Side-chain preferences of a nanobody directed at a SnoaL-like protein

The target is a SnoaL-like domain-containing protein. The site addressed here combines helical surfaces, their adjoining loops and part of a strand, and it includes several acidic residues as well as a stretch rich in alanine and glycine. All structures and effects on binding described below come from computation, and none has been measured.

Target sequence: MDPTRAAVEAHWRTSESGDSEAEHAIYSDDAILDYPQSGERFRGRTTIAAQRGGHPAERDFTVLRIVGSGNLWVSECIITYDGVPTYSVSVMEFAQEKVVHETQYFATTFGAPAWRIAIAEPMPGRRIEKA

Starting nanobody sequence: EVQLVESGGGVVQPGGSLRLSCAASGFTSSIDEMYWYRQAAGIERELIATIFSGGTTFYVDSVKGRFTISRDNSENTMYLQMNSLRAEDTGLYYCARKPHRRHGGFYWGQGTLVTVSS

Backbone model:
């Protein structure tokens, strides 16, 4: 297995287990985390860990897909906050085997609108959630 | 049953010092991640300091250099040493604790009031 893929997998496994230090070991000391949807930037591993650790909700992680090669890796996840699902995409840029820049997007679920339901088919293992 | 009990709040003049304590009981791990938050009137609670399971600390810029978070595992107590207090430090101070290696909610104390006034 690619060592970088293994590091990304360990990051999500430790996020799921609630081990904050292990979760954040993937980052360089001066790593940057961007949330483009809010315009927030968090500079430094300890700042990243603090803002994530300060969230009071119970969290569960489901990793949907990890794709990448070299120094660019993308993870697709469902993160539940007190049982409420949020889809996330994390784009991780590596240097010297550590993440130096991560960009993360979050999306709430939405129901399928009626005007296109007849032309959709459900994803494998899913039902279409009507609006 | 788990409990967090804050103490040490009070009235102090600008430039003064206070030491807050957060006594914990009923927790199974000595290395839980622990936090101090504060809440000024009319404002949502804000995180001000963290002590991580390995002992590394984090402070927001407004308190860095003036406040020190620490813990004494033998007493199951967390502290916040607050020096060079300013009027904007006035508020209700809460400790919080997140169990290590467990998906679980935050546990909160009841808060202790700090008033900085001349």
């Amino acid at each position: 297995m690619d060592p970088t893929r293994a590091a990304v997998e360990a990051h999500w496994r430790t996020s799921e287990s609630g081990d904050s230090e292990a979760e954040h070991a993937i980052y360089s000391d001066d790593a940057i985390l961007d949330y483009p949807q809010s315009g927030e930037r968090f500079r430094g591993r300890t700042t990243i860990a603090a803002q994530r650790g300060g969230h009071p909700a119970e969290r569960d992680f489901t990793v949907l897909r990890i794709v990448g090669s070299g120094n660019l890796w993308v993870s697709e996840c469902i993160i539940t906050y007190d049982g409420v699902p949020t889809y996330s995409v994390s784009v991780m840029e590596f240097a010297q085997e550590k993440v130096v820049h991560e960009t993360q997007y979050f999306a709430t679920t939405f129901g399928a609108p009626a005007w296109r339901i007849a032309i959709a088919e459900p994803m494998p293992g899913r039902r279409i959630e009507k609006a | 049953e788990v409990q967090l009990v804050e103490s040490g709040g009070g009235v102090v003049q600008p430039g003064g010092s206070l030491r807050l304590s957060c006594a914990a009981s009923g927790f199974t791990s000595s290395i839980d991640e622990m936090y101090w938050y504060r809440q000024a009137a009319g404002i949502e609670r804000e995180l001000i300091a963290t002590i991580f399971s390995g002992g590394t600390t984090f402070y927001v810029d407004s308190v860095k250099g003036r406040f020190t978070i620490s813990r004494d595992n033998s007493e199951n107590t967390m502290y916040l040493q607050m020096n060079s207090l300013r009027a904007e430090d006035t508020g209700l101070y809460y400790c919080a604790r997140k169990p290590h290696r467990r998906h679980g909610g935050f546990y909160w104390g009841q808060g202790t009031l700090v008033t900085v006034s001349s």

Residues are numbered sequentially along each chain, without an antibody numbering scheme. In the starting complex, Phe52 and Phe58 of the nanobody's CDR2 loop cover target Thr46, Thr47, Ala49 and Ala50. Binder Glu33 hydrogen-bonds to target Ser20, and binder Tyr35 and Tyr37 to the backbone of target Gly53 and Gly54. In CDR3, Arg101 forms a salt bridge with target Asp19, His103 meets target Glu16 and Arg59, and Phe106 lies against target Gly54, His55 and Pro56. Mutations are always in the binder, and each variant is compared with its parent, the best design up to that point.

Lys98Arg, in CDR3, is expected to enhance affinity. The lysine only grazes target Gly53, whereas the arginine hydrogen-bonds to the backbone of target Gly53, His55 and Ala57. Its broad guanidinium group can serve several carbonyls at once, which probably outweighs the nearby positive charge of target Arg59. Elsewhere in the loop, binder His100 gains contact with target Asp19, while binder His103 loses its hold on target Arg59. This variant becomes the parent.

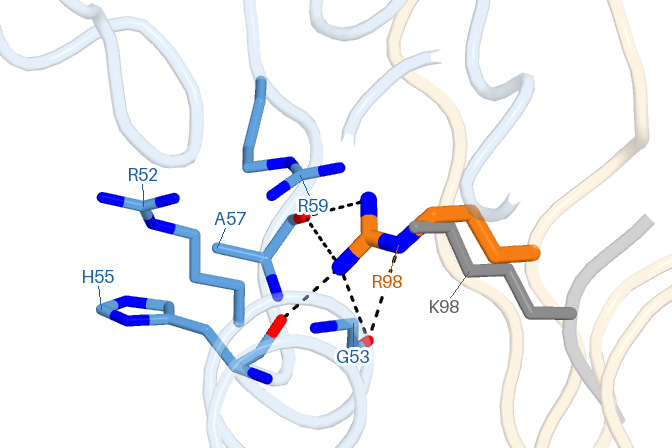
Lys98Arg beside target Arg52, Gly53, His55, Ala57 and Arg59, with the old side chain in gray, the new one in orange and target residues in blue. Throughout, dashed lines are the polar contacts of just the one model drawn; some don't hold up in repeat predictions, and the text doesn't count them.

With Gly104Ser, predicted affinity increases greatly. The glycine's backbone hydrogen bond to target Arg59 disappears, and the serine merely brushes target Ala57, Glu58 and Arg59, so its own contacts do not explain the result. Binder Arg102, however, now rests against target Glu16 and Ser17 and forms a salt bridge with the glutamate. Serine is less flexible than glycine and may act by shaping CDR3. The mutation is carried forward.

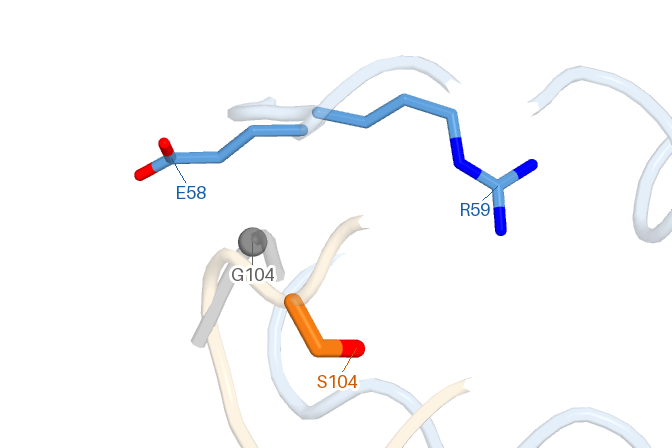
Gly104Ser with target Glu58 and Arg59.

Arg102Phe is strongly disfavored by the calculation. In the parent, this CDR3 arginine pairs with target Glu16 and makes a backbone hydrogen bond to target Ser17. The variant cannot be placed reliably on the target, so its contacts are unknown, but a nonpolar ring is plausibly a poor match for this polar, acidic patch.

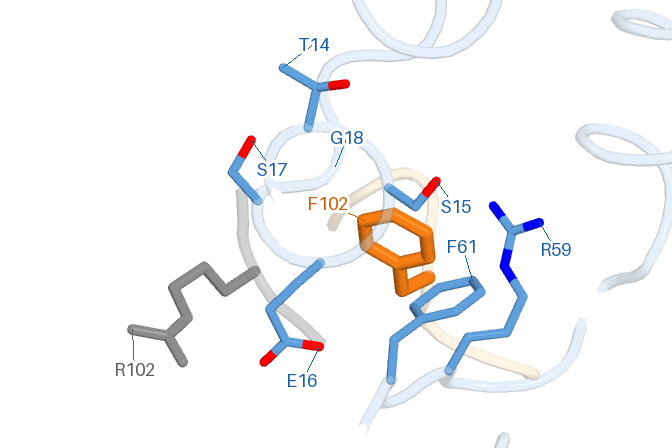
Arg102Phe laid onto the parent's pose, near target residues including Glu16, Ser17 and Arg59.

Phe52Gln, in CDR2, brings a large predicted loss. The parent's ring covers target Thr46, Ala49 and Ala50, whose methyl groups offer a small hydrophobic surface on a helix. No dependable complex emerges with glutamine, whose flexible, polar side chain is presumably less able to cover that surface.

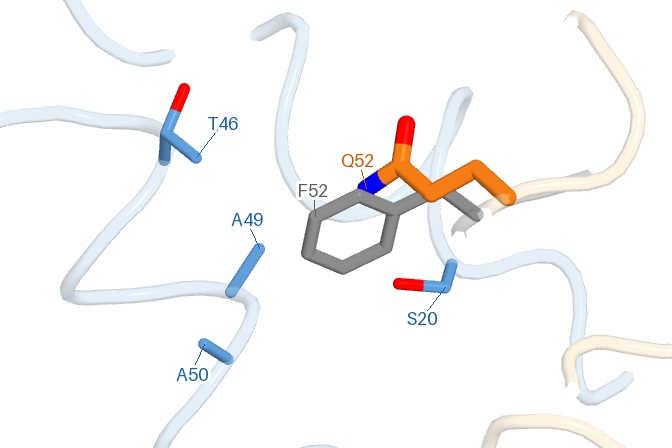
Phe52Gln superimposed on the parent's pose, with target Ser20, Thr46, Ala49 and Ala50.

For Lys98Arg's reversal combined with a second CDR3 change, Arg98Lys + His100Tyr, predicted binding is sharply reduced. Lysine gives up the hydrogen bonds to the backbone of target Gly53, His55 and Ala57 but remains near the like charge of target Arg59. Tyrosine lies against target Asp19, as the histidine does. Binder Arg101 gains a salt bridge to that aspartate, while binder Arg102 loses its own to target Glu16. The earlier single mutation at position 98 points to the lysine as a cause, although the tyrosine's share cannot be separated.

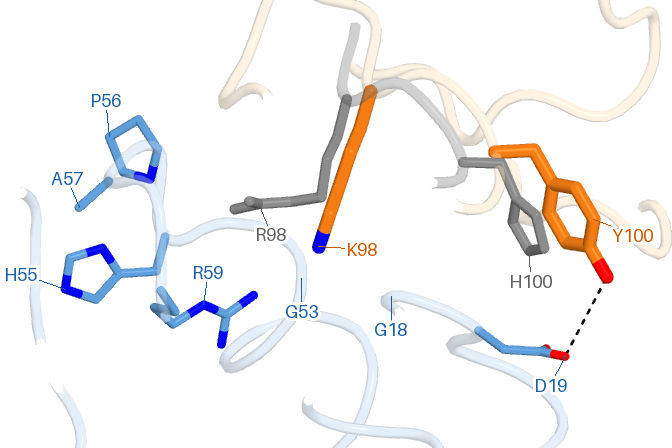
Arg98Lys + His100Tyr among target residues including Asp19, Gly53, His55, Ala57 and Arg59.

Ser104Met is expected to reduce affinity substantially. The serine sits at the edge of contact with target Ala57, Glu58 and Arg59, and the methionine variant has no well-defined binding mode. A long side chain may crowd this part of the target or disturb a CDR3 conformation that serine supports.

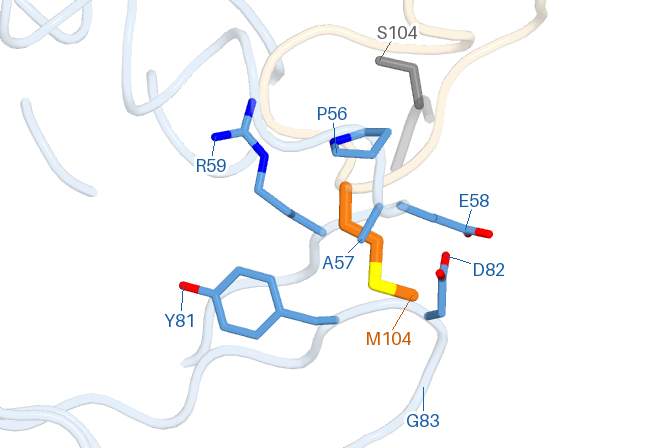
Ser104Met laid onto the parent's pose, with target Pro56 to Arg59 and Tyr81 to Gly83.

Predicted affinity decreases with His100Ser. The histidine leans on target Asp19, whereas the shorter serine makes no lasting contact with the target. Its CDR3 neighbors also adjust: Arg102 no longer lies against target Glu16 and Ser17, and His103 trades its hydrogen bond to the glutamate's side chain for bonds to the target backbone. These new contacts apparently do not make up for the lost ones.

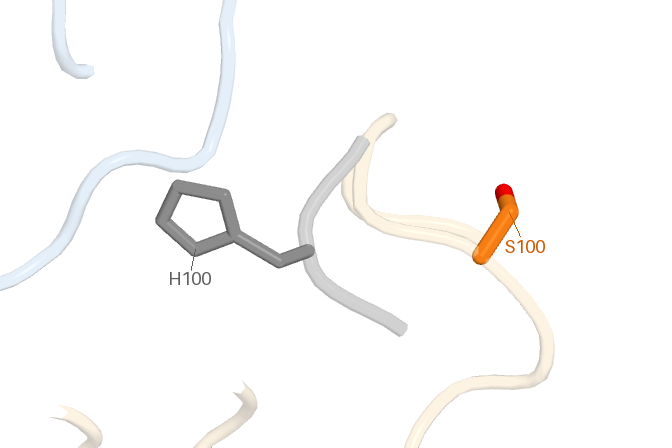
His100Ser with the parent laid onto the variant's pose and no target residue close enough to be drawn.

The calculation heavily disfavors Phe52Ile + Arg98His. The pair removes both the ring over target Thr46, Ala49 and Ala50 and the arginine that bonds to the target's loop backbone, and the resulting complex is too uncertain to interpret. Isoleucine lacks a flat face and histidine lacks arginine's reach, so either or both could be responsible.

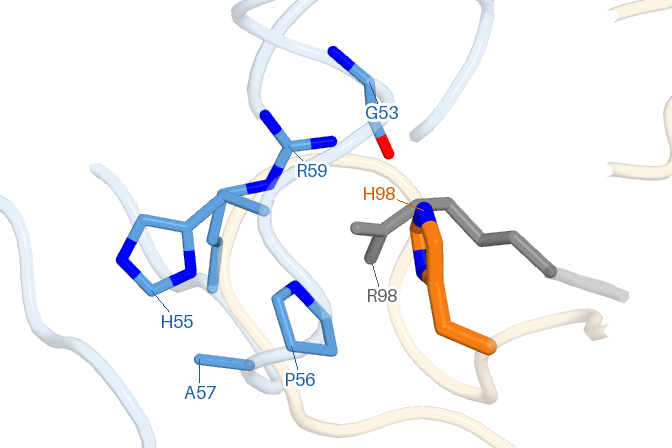
Arg98His from the double variant laid onto the parent's pose, with target Gly53, His55, Pro56, Ala57 and Arg59.

Phe106Tyr leads to a large predicted loss. The CDR3 phenylalanine fits against target Gly54, His55 and Pro56, and its backbone hydrogen-bonds to that of the proline. Tyrosine adds only a hydroxyl, yet the variant finds no reliable orientation. The site may have neither room nor a partner for that polar group.

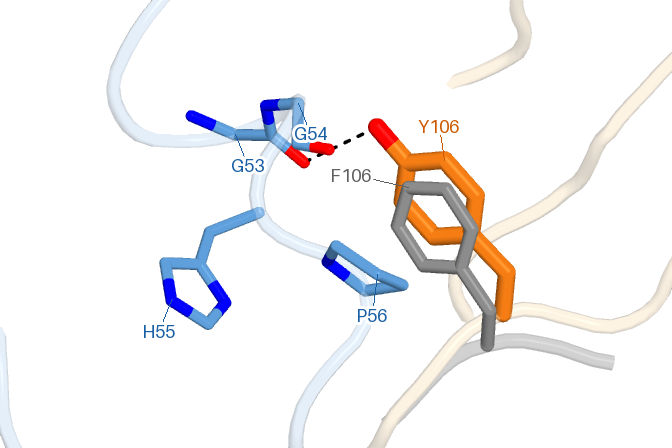
Phe106Tyr with target Gly53, Gly54, His55 and Pro56.

With Phe52Leu, predicted affinity falls steeply. The parent's contacts with target Thr46, Ala49 and Ala50 give way to an unresolved binding mode. Since leucine is itself nonpolar, hydrophobicity alone seems insufficient here, and the size and flatness of the ring probably matter.

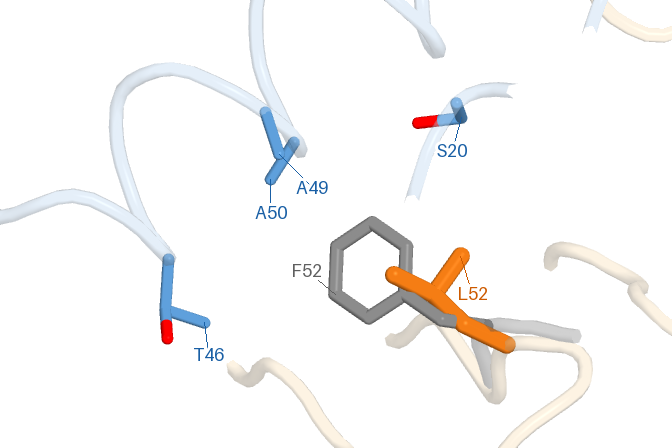
Phe52Leu superimposed on the parent's pose, beside target Ser20, Thr46, Ala49 and Ala50.

Gly54Ser + His103Asn gives a predicted gain. In CDR2, the glycine hardly reaches target Glu21, whereas serine hydrogen-bonds to it through both backbone and hydroxyl. In CDR3, the histidine bonds to target Glu16 and lies against target Glu58 and Asp60. Asparagine instead bonds to the backbone of target Ser15 and Glu16, and to both backbone and side chain of target Arg59, as suits a compact amide that can donate and accept hydrogen bonds. Binder Arg102 loses its salt bridge and close packing, so these appear dispensable in this setting. Neither mutation is tested alone, and both pass into the new parent.

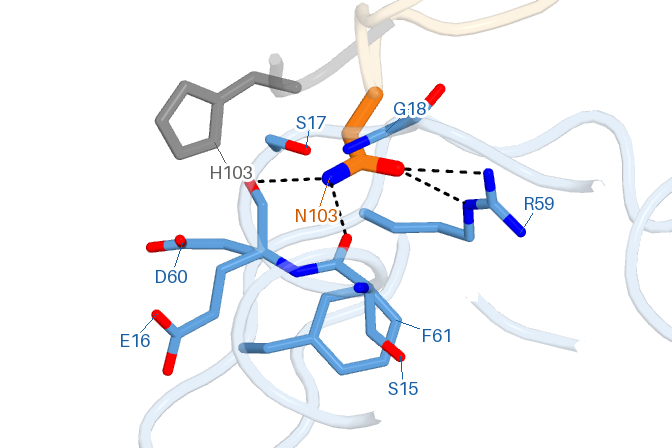
His103Asn with target Ser15 to Gly18 and Arg59 to Phe61.

Phe106Trp is expected to reduce affinity greatly. The phenylalanine's fit against target Gly54, His55 and Pro56 has no trustworthy counterpart in the variant. Taken with the tyrosine result, this suggests a surface that accommodates a plain phenyl ring but not a larger, more polar aromatic group.

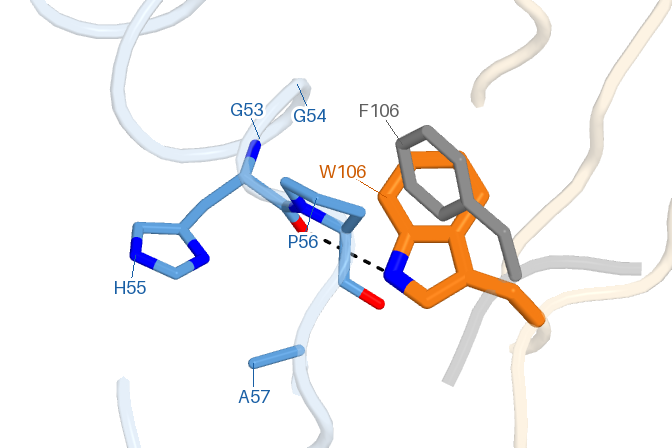
Phe106Trp alongside target Gly53 to Ala57.

Predicted binding is much reduced for Ser54Tyr + Arg101Thr. Tyrosine rests against target Glu21 without the serine's hydrogen bonds. Threonine only skims target Ser17 and Gly18, giving up the arginine's salt bridge to target Asp19 and its backbone bond to target Gly18. Both changes remove polar partners from the acidic patch, which probably explains the loss despite a new contact between binder Trp108 and target Pro56.

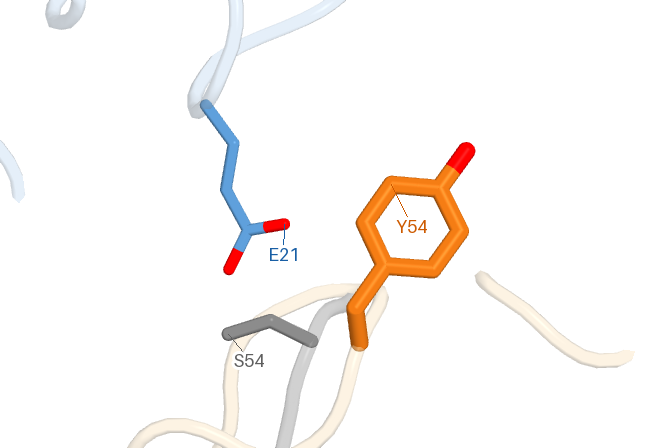
Ser54Tyr with target Glu21.

Phe52Lys + Ser53Asn is strongly disfavored in the calculation. In the parent, the ring touches target Glu21, Thr46, Ala49 and Ala50, and the serine's backbone bonds to that glutamate. The variant's placement is uncertain. Loss of the ring would be consistent with the other mutations at position 52, but the asparagine may also contribute.

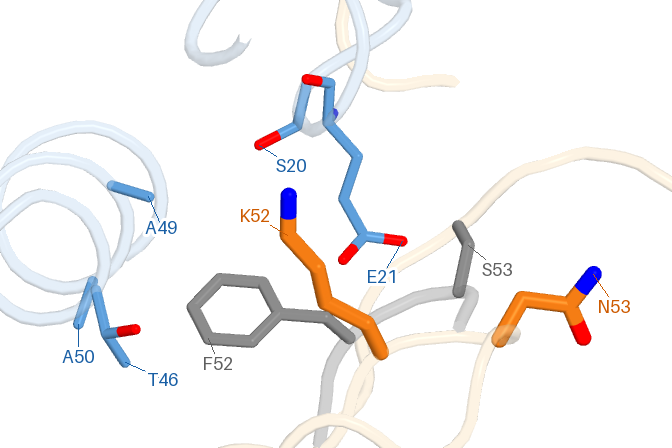
Phe52Lys + Ser53Asn laid onto the parent's pose, with target Ser20, Glu21, Thr46, Ala49 and Ala50.

Asn103Glu causes a large decrease in predicted affinity. The asparagine's hydrogen bonds to target Ser15, Glu16 and Arg59 vanish, and glutamate finds no stable contact. A carboxylate cannot donate hydrogen bonds to backbone carbonyls and may be repelled by nearby acidic residues. Binder Ser104 gains a bond to target Glu58, but binder Phe106 loses its backbone bond to target Pro56. The parent is retained.

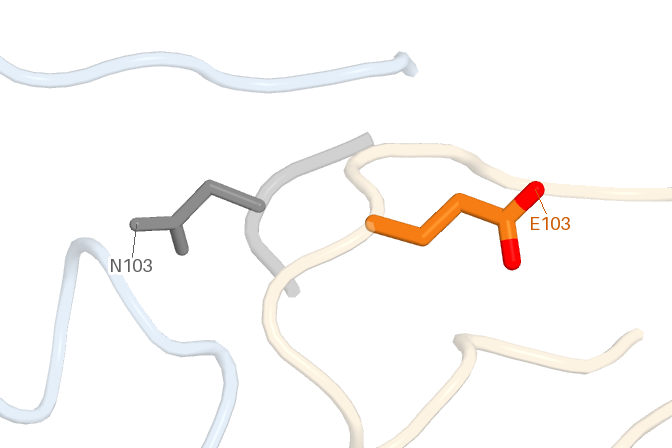
Asn103Glu with the parent laid onto the variant's pose and no target residue near enough to be shown.

The best design of the series carries Gly54Ser + Lys98Arg + His103Asn + Gly104Ser. The calculation favors it by a wide margin over the starting nanobody, and its interface is modelled with confidence.

Final nanobody sequence: EVQLVESGGGVVQPGGSLRLSCAASGFTSSIDEMYWYRQAAGIERELIATIFSSGTTFYVDSVKGRFTISRDNSENTMYLQMNSLRAEDTGLYYCARRPHRRNSGFYWGQGTLVTVSS

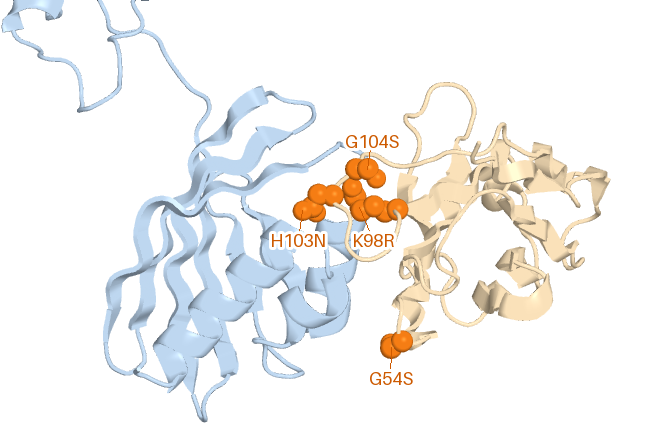
The whole final complex, with the target in pale blue, the binder in pale orange and the side chains that differ from the start as orange spheres.

For this target, the predictions favor phenyl rings on the small nonpolar surfaces and hydrogen-bond donors facing exposed backbone and acidic side chains. Binder Phe52 and Phe106 supply such rings, supported by Phe58 and the hydrogen bonds of Glu33, Tyr35 and Tyr37, supporting residues that are never varied here. The target loop from Gly53 to Ala57 is best met by arginine at binder position 98, and target Asp19 by binder Arg101, with histidine preferred to serine at position 100. Serine is favored over both glycine and methionine at 104, and the small polar pair of Ser54 and Asn103 engages target Glu21 and the backbone around target Glu16 and Arg59. The predictions argue against replacing the ring at binder position 52, enlarging it at 106, shortening the arginine at 98, or placing phenylalanine at 102, a long side chain at 104 or a negative charge at 103.